Side-chain substitutions in a minibinder against a Micromonospora DUF2750 domain-containing protein

The site on this DUF2750 domain-containing protein from Micromonospora mixes nonpolar side chains with acidic ones and with exposed loop backbone. A binder has to cover the nonpolar surface without leaving the neighboring polar groups cut off from both water and hydrogen-bond partners. All structures and binding effects described here are computed, and none has been measured.

Target sequence: MTVSAAHSAAFRSEAPAAGRVWTLLENDGSYIAPHKPDGSRAMPFWSLRSRAQRVVEQVPAYNGLEIVSMPFDQWLRDFVPWLAEQGVLIGVNWSGERATGYDVSPQDMLGWFTGLEGSSSPTAAID

Starting binder, 83 residues: SETEERYRELLEARRLLAEHSDDKEEFEAMARELEAAGPDEEAVKEAKKKLNRLINSQPPGVMRKMHRLLKENGVDVSEFFIN

Folding the sequences together gives this model.
């Protein structure tokens, strides 16, 4: 298993358990969503505040940026669909000095959690 | 000027959000602060920063509605993300 795969698997278990996700604000209060080499954008999210803190400390471009958070359930219900509307991918537990990791479509992210919850709630999740 | 246009856009954004938010007093206070400072480049930058932070402190469902309201009224929302 690669480091990126391990961090992605950790996100799946940690974010629901923590009940929150973390991301970064730029100095003008806007969210970080860097462009990838292929021209797409990704907004990073971390499943633990400490994961975001390490990246802020290790990645020069992110030094001093503000770590903010939102409730996991509201993030999944409202923020993730909003990212789909903006055409922005979700960076999952980016790590290391270059802040690398998997980037996941908002649609796939919804499937990570809604599909699992939907299988246990037949009247709410699957139609 | 470009600064005056951004000044007016930020005032309009704060008025729209004040009318549709539980944080009405905060948006109105930000509007009064910006009006007092005038269309100064540094004041406009600080006002944008304060507005972004207030929007981004909202619950995601509220933030999403605010973003939609601004976009529907011709306010530039491209500033919500940065590289």
């Amino acid at each position: 298993m690669t480091v990126s795969a391990a961090h992605s698997a950790a996100f799946r278990s940690e974010a629901p358990a923590a009940g929150r996700v973390w991301t970064l604000l730029e100095n003008d209060g806007s969210y970080i969503a860097p462009h990838k080499p292929d021209g797409s954008r990704a907004m990073p999210f971390w499943s633990l505040r400490s994961r975001a803190q390490r990246v802020v400390e290790q990645v020069p471009a992110y030094n001093g940026l503000e770590i903010v958070s939102m409730p996991f359930d509201q993030w999944l219900r409202d923020f993730v669909p909003w990212l789909a509307e903006q055409g922005v991918l979700i960076g999952v537990n980016w790590s290391g000095e270059r802040a690398t990791g998997y980037d996941v479509s908002p649609q796939d992210m919804l499937g990570w959690f809604t599909g699992l919850e939907g299988s246990s709630s037949p009247t709410a999740a699957i139609d | 000027s470009e600064t005056e246009e951004r000044y007016r856009e930020l005032l309009e954004a704060r008025r729209l959000l004040a009318e549709h938010s539980d944080d009405k007093e905060e948006f109105e206070a930000m509007a009064r602060e910006l009006e007092a400072a005038g269309p100064d480049e540094e004041a406009v930058k600080e006002a944008k920063k304060k507005l972004n932070r207030l929007i981004n402190s909202q619950p995601p469902g509220v933030m999403r509605k605010m973003h939609r309201l601004l976009k529907e009224n011709g306010v530039d929302v491209s500033e919500f993300f940065i590289n």

In the starting model, binder helix 3 lies along the target loop containing D28, G29 and Y31 and reaches target E66. Binder helix 4 meets a helical surface bearing target F79, W82 and E85, and helix 5 also touches target W82. Below, target residues are labeled as such, and all others belong to the binder. Each design is made from and compared with the current lead, initially the starting binder.

Design 1. The substitutions are N to E at position 52, H to R at 67 and F to L at 81. N52 hydrogen-bonds to the backbone of target D28, while H67 and F81 lie against target W82. The combination is predicted to destabilize the complex severely. No reliable binding pose emerges; repulsion between E52 and target D28 is one possible contributor.

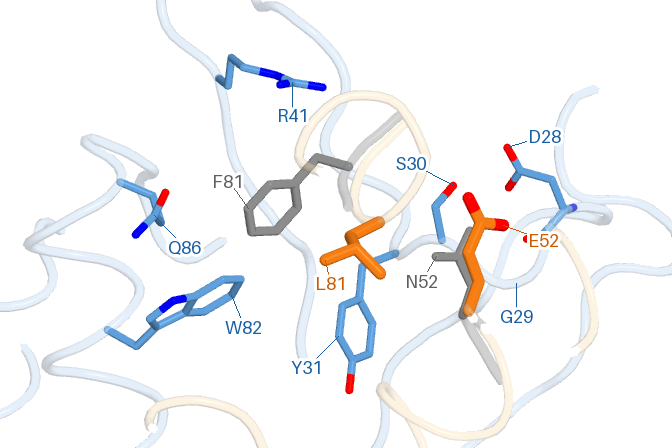
F to L at 81 and N to E at 52 near target D28, G29 and W82, with old side chains gray, new ones orange and target residues blue. These views use one predicted model apiece and draw its polar contacts as dashes; the discussion ignores those that don't recur across predictions.

Design 2. P to G at position 60 removes a helix 4 ring that rests on target M70, Q74 and F79. Strong destabilization is predicted. G60 only grazes target Q74 and D78, and the hydrogen bonds from helix 3 rearrange. Glycine probably leaves the nonpolar patch uncovered and loosens the start of the helix.

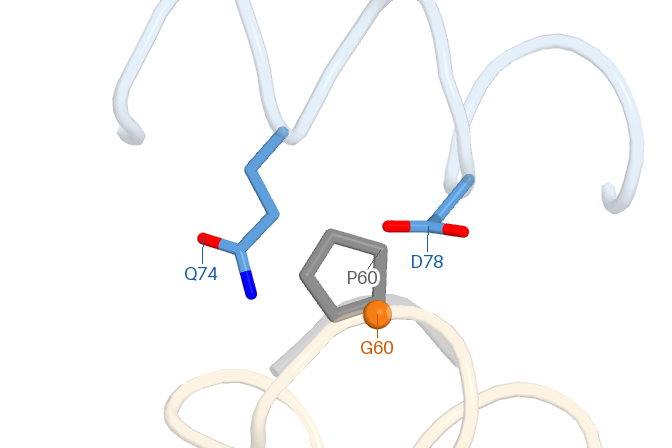
P to G at 60, with target Q74 and D78.

Design 3. This design combines N to I at position 56, E to G at 79 and F to Y at 81. N56 hydrogen-bonds to the backbone of target G29, E79 has no lasting contact, and F81 touches target W82. Predicted stability is essentially unchanged, and the lead is kept. In a shifted pose, I56 meets target Y31, V68 and M70, and Y81 meets target Y31, F79 and W82. This added packing may offset the lost hydrogen bonds to target D28 and G29.

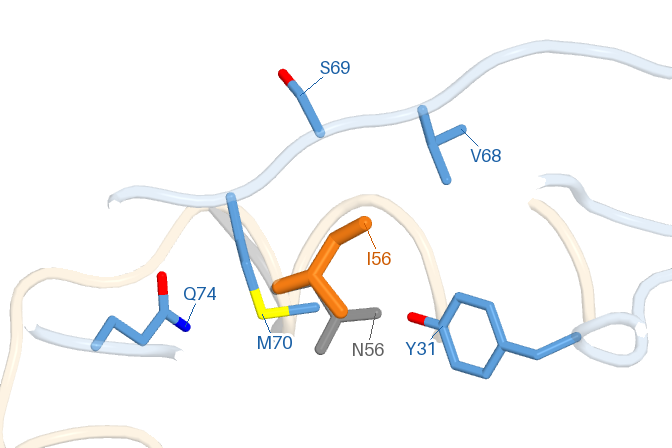
N to I at 56, with target Y31, V68, M70 and Q74.

Design 4. N to H at position 56 alters the same helix 3 residue, beside target G29 and Y31. The predicted effect is neutral, and the substitution is not retained. H56 keeps the bond to the target G29 backbone and touches target S30 and Y31, suggesting that imidazole can stand in for the amide.

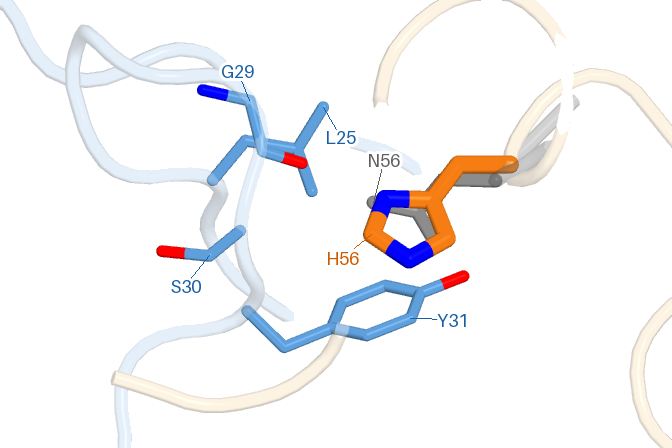
N to H at 56, with target G29, S30 and Y31.

Design 5. N to V at position 83 changes the terminal residue, which lightly brushes target A33 and R41. It is predicted to destabilize the complex. V83 finds no consistent partner, and H67 loses its hydrogen bond to target W82. A nonpolar side chain may be poorly suited to this partly charged edge.

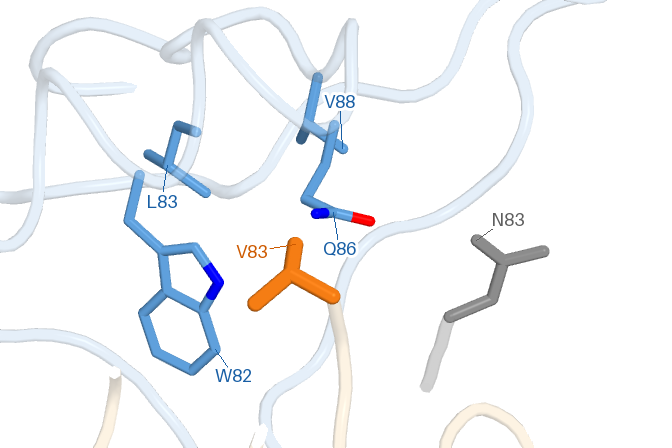
N to V at 83, with target W82, Q86 and V88.

Design 6. N to Y at position 83 replaces the same light contact with target A33 and R41. The modelled complex is destabilized. Y83 hydrogen-bonds to target E26 and R41, the latter through its own backbone, and lies against target I32. The bond from H67 to target W82 is again lost, so gains at the terminus may come at the expense of the fit elsewhere.

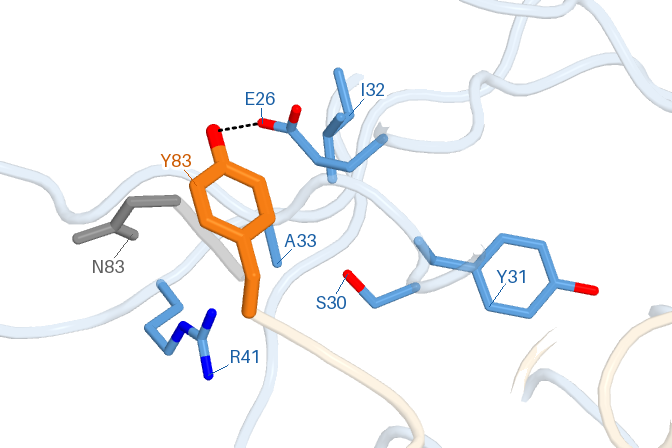
N to Y at 83, with target E26, I32 and R41.

Design 7. Helix 4 receives P to G at position 60, M to A at 63 and R to K at 64. The original residues cover the surface around target F79 and W82, and R64 pairs with target E85. Together the changes are predicted to destabilize the complex greatly, leaving no dependable pose. Design 2 suggests that G60 is enough to cause a large loss, so the other effects remain unknown.

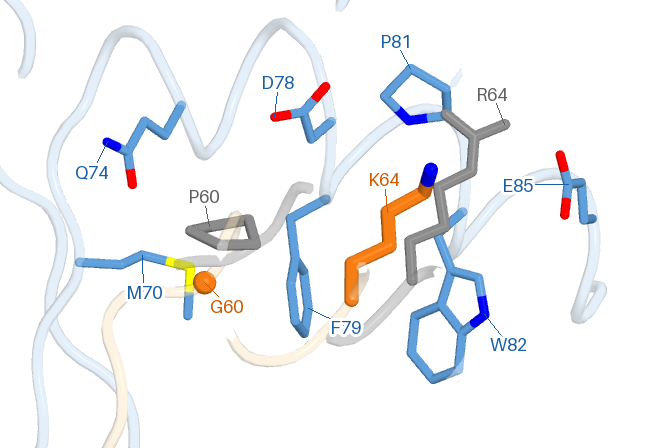
R to K at 64 and P to G at 60, with target F79, W82 and E85.

Design 8. The substitutions are R to E at position 53, F to M at 80 and N to D at 83. R53 forms a salt bridge with target E66, F80 has no regular partner, and N83 skims target A33 and R41. The prediction is a large destabilization. The salt bridge disappears, and M80 and D83 make only glancing contacts. Added negative charge probably suits this acidic site poorly.

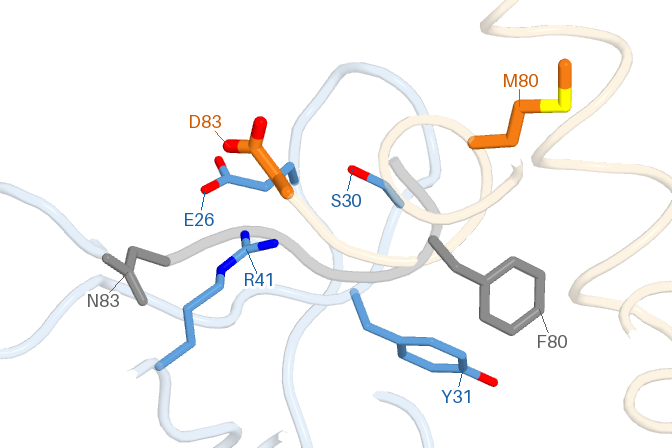
N to D at 83 and F to M at 80, with target E26, S30 and R41.

Design 9. K to H at position 49 accompanies P to N at 60 and F to L at 81. K49 touches target D28, P60 the patch around target F79, and F81 target W82. This set is predicted to destabilize the complex strongly. The contacts do not explain the result, since all of these persist and N60 and L81 add hydrogen bonds. Placing a polar amide on the nonpolar patch may carry a cost.

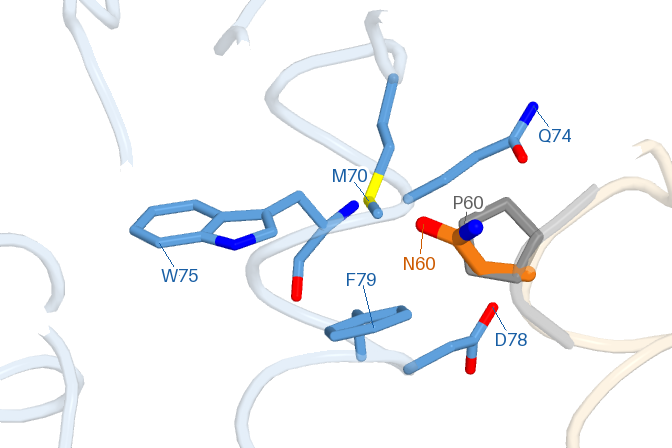
P to N at 60, with target M70, Q74, W75 and F79.

Design 10. This design has P to N at position 60, F to W at 81 and N to Y at 83, replacing residues next to target F79, W82 and R41, respectively. Severe destabilization is predicted, and the binder cannot be placed with confidence. Y83 is unfavorable alone in design 6, but its share here cannot be separated.

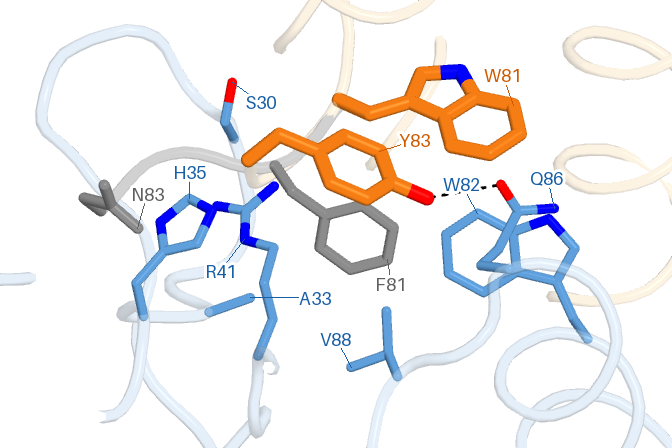
F to W at 81 and N to Y at 83, with target A33, R41 and W82.

Design 11. The substitutions are R to F at position 53, H to S at 67 and F to M at 81. R53 pairs with target E66, and H67 and F81 contact target W82. The design is predicted to stabilize the complex and becomes the current lead. F53 lies on target L25 and G29, and S67 preserves the hydrogen bond to target W82. M81 also touches that ring and forms a main-chain hydrogen bond with target Y31. Nonpolar packing at 53 may be worth more than the salt bridge, although no substitution is isolated.

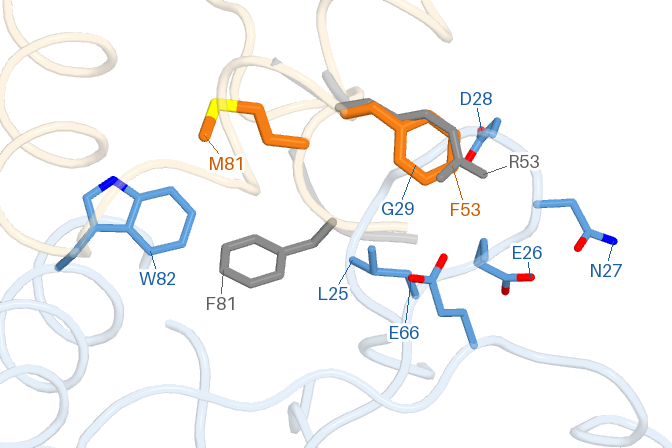
F to M at 81 and R to F at 53, with target L25, G29, E66 and W82.

Design 12. E to R at position 28 is combined with S to K at 57 and P to A at 60. Of the old residues, only P60 contacts the site, at target M70, Q74 and F79. The predicted stability hardly moves, so the lead stands. K57 forms a salt bridge with target E66, while A60 retains target Q74 and F79 but loses target M70. Alanine may be an adequate replacement, or the new salt bridge may mask its cost.

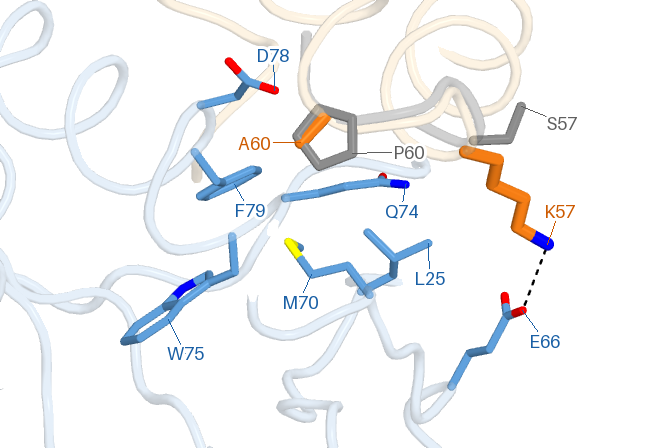
P to A at 60 and S to K at 57, with target E66, M70, Q74 and F79.

Design 13. The changes are N to Y at position 52, N to M at 56 and R to K at 68. The asparagines hydrogen-bond to the backbone of target D28 and G29, and R68 pairs with target E85. They are replaced at a large predicted cost, destabilizing the complex and leaving its pose uncertain. Losing both amides along the target loop is a plausible cause.

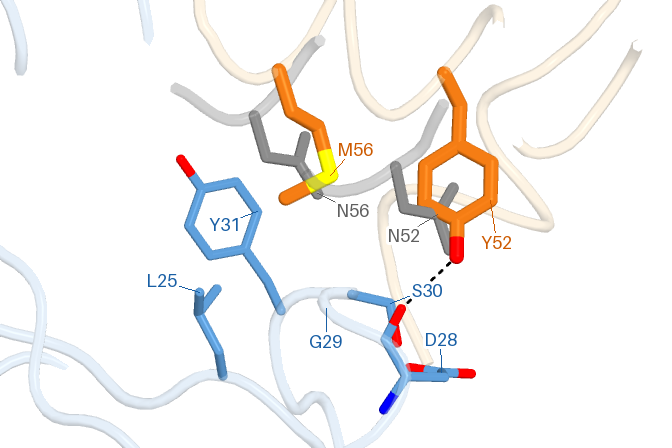
N to M at 56 and N to Y at 52, with target D28, G29 and Y31.

Design 14. L to F at position 54, S to K at 57 and Q to R at 58 alter residues around the end of helix 3 that have no persistent target contact. Stabilization is predicted, and this design becomes the current lead. Of the new residues, only K57 reaches across, pairing with target E66. F53 also extends to target N27 and D28, and the G61 backbone bonds to target D78. Added positive charge probably helps, but the same salt bridge brings no net gain in design 12, so K57 cannot take sole credit.

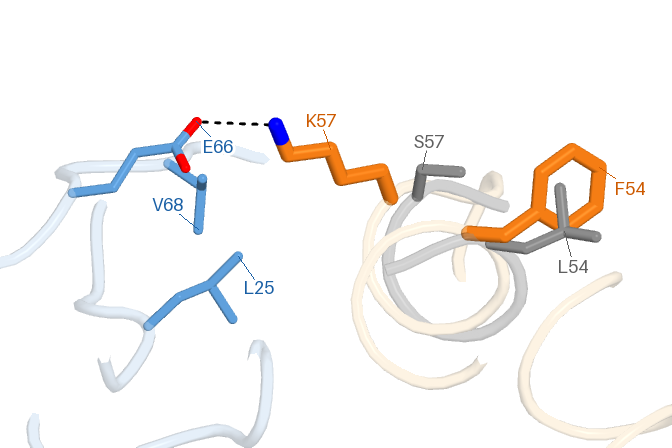
S to K at 57 and L to F at 54, with target L25, E66 and V68.

Design 15. This design carries K to H at position 49, N to R at 52 and S to F at 67. K49 and N52 contact target D28, and S67 hydrogen-bonds to target W82. It is predicted to destabilize the complex. R52 gains a salt bridge with target D28, but F67 cannot keep the hydrogen bond, and R68 loses its pairing with target E85. The losses along helix 4 may outweigh the gain.

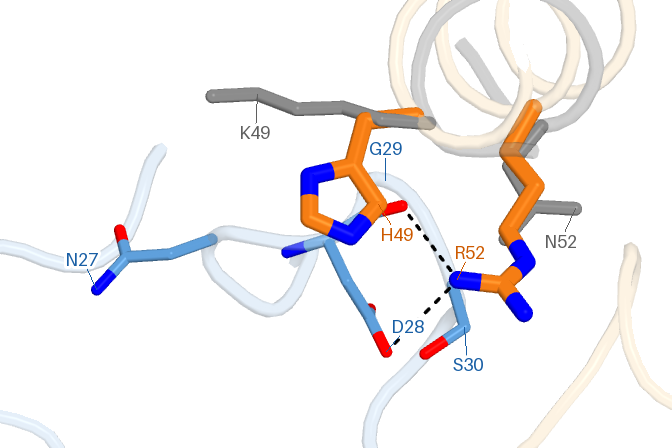
N to R at 52 and K to H at 49, with target D28, G29 and S30.

Design 16. The substitutions are K to H at position 49 and P to H at both 59 and 60. K49 touches target D28, P59 grazes target Q74, and P60 sits on target M70, Q74 and F79. The complex is predicted to be greatly destabilized, with no well-defined pose. Removing both prolines may loosen the entry to helix 4, and histidine may fit poorly at 60.

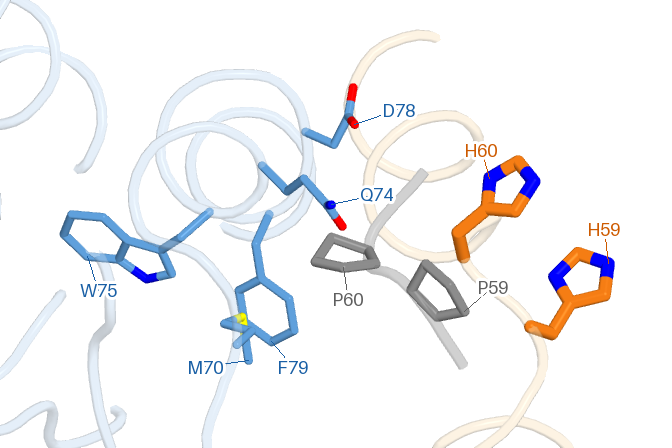
P to H at 59 and 60, with target M70, Q74 and F79.

Design 17. T to V at position 3 changes a helix 1 residue outside the interface. No appreciable change in stability is predicted, and the lead is kept. V3 is likewise out of contact, which is consistent with the result.

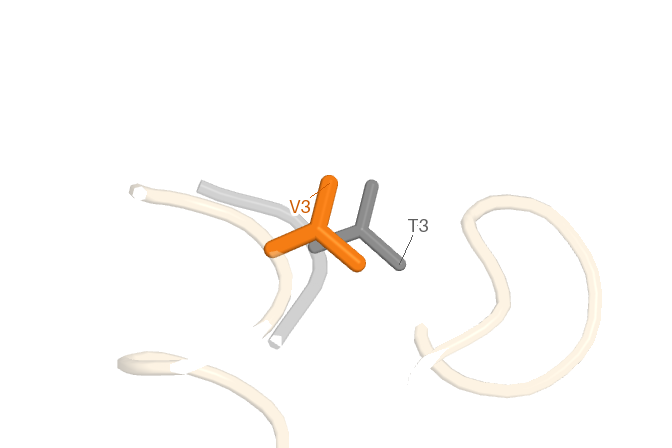
T to V at 3, with no target residue near enough to draw.

Design 18. F to R at position 53 is joined by K to A at 57 and M to A at 63. F53 covers target L25 and the adjoining loop, K57 pairs with target E66, and M63 lies against target F79 and W82. The set is predicted to destabilize the complex sharply. R53 takes over the salt bridge, but neither alanine holds a contact, and S67 loses its bond to target W82. Because target E66 remains paired, lost nonpolar packing is the likelier explanation.

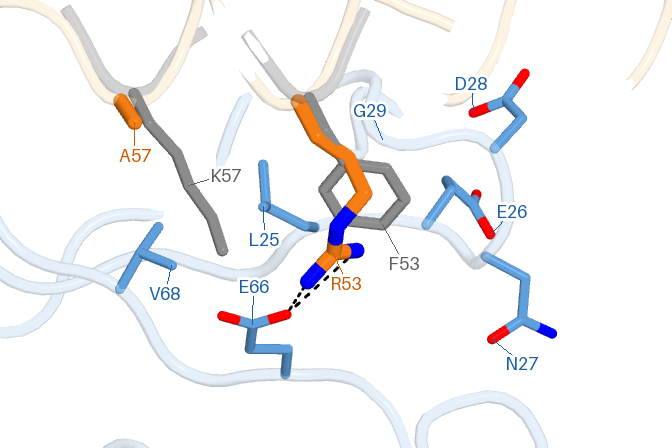
F to R at 53 and K to A at 57, with target L25, G29 and E66.

Design 19. V to F at position 75 enlarges a loop residue with no sustained target contact. The substitution is predicted to stabilize the complex and is retained. F75 also stays off the target, and the bond from G61 to target D78 is lost, so the contacts do not explain the gain. An effect on the binder's own packing is possible.

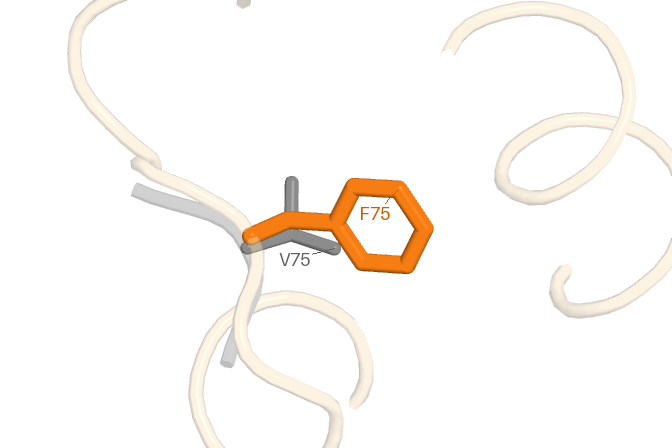
V to F at 75, with no target residue near enough to draw.

Design 19 is the best overall. It carries F53, S67 and M81 from design 11, F54, K57 and R58 from design 14, and its own F75. Its interface is modelled with confidence, and the complex is predicted to be far more stable than the starting one.

Final sequence: SETEERYRELLEARRLLAEHSDDKEEFEAMARELEAAGPDEEAVKEAKKKLNFFINKRPPGVMRKMSRLLKENGFDVSEFMIN

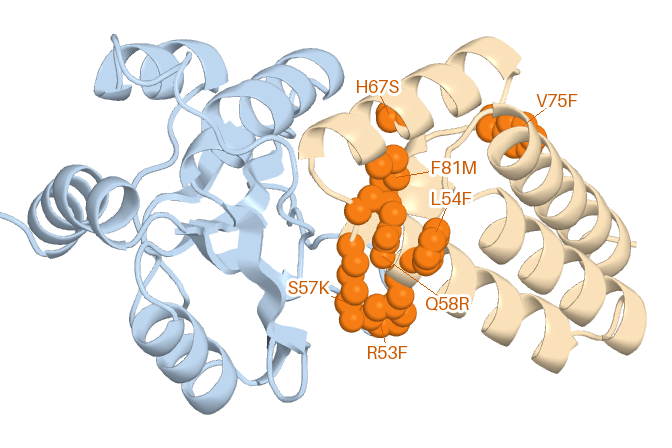
The whole final complex, with the target pale blue, the binder pale orange and side chains that differ from the start as orange spheres.

The predictions favor nonpolar cover of target M70, F79 and W82, supplied by P60, M63 and M81. Position 60 has the clearest evidence and appears to need a compact nonpolar side chain: proline, or possibly alanine. Beside this patch, they favor a hydrogen-bonding residue at 67, such as serine, for target W82, and every lead keeps R64 paired with target E85. Along the target loop, the favored arrangement has an aromatic ring at 53 on target L25, backbone-binding side chains at 52 and 56 (asparagine, or histidine at 56), and lysine at 57 for target E66.

The predictions disfavor glycine at 60 and valine or tyrosine at 83, where asparagine hydrogen-bonds to target E26 in the final model. Less certainly, because the substitutions come in groups, they disfavor polar residues at 60, alanine at 63, acidic residues at 52 or 53, and the loss of both helix 3 asparagines that bind the loop. New contacts at the edge of the site are not expected to help if they disturb the fit around target F79 and W82.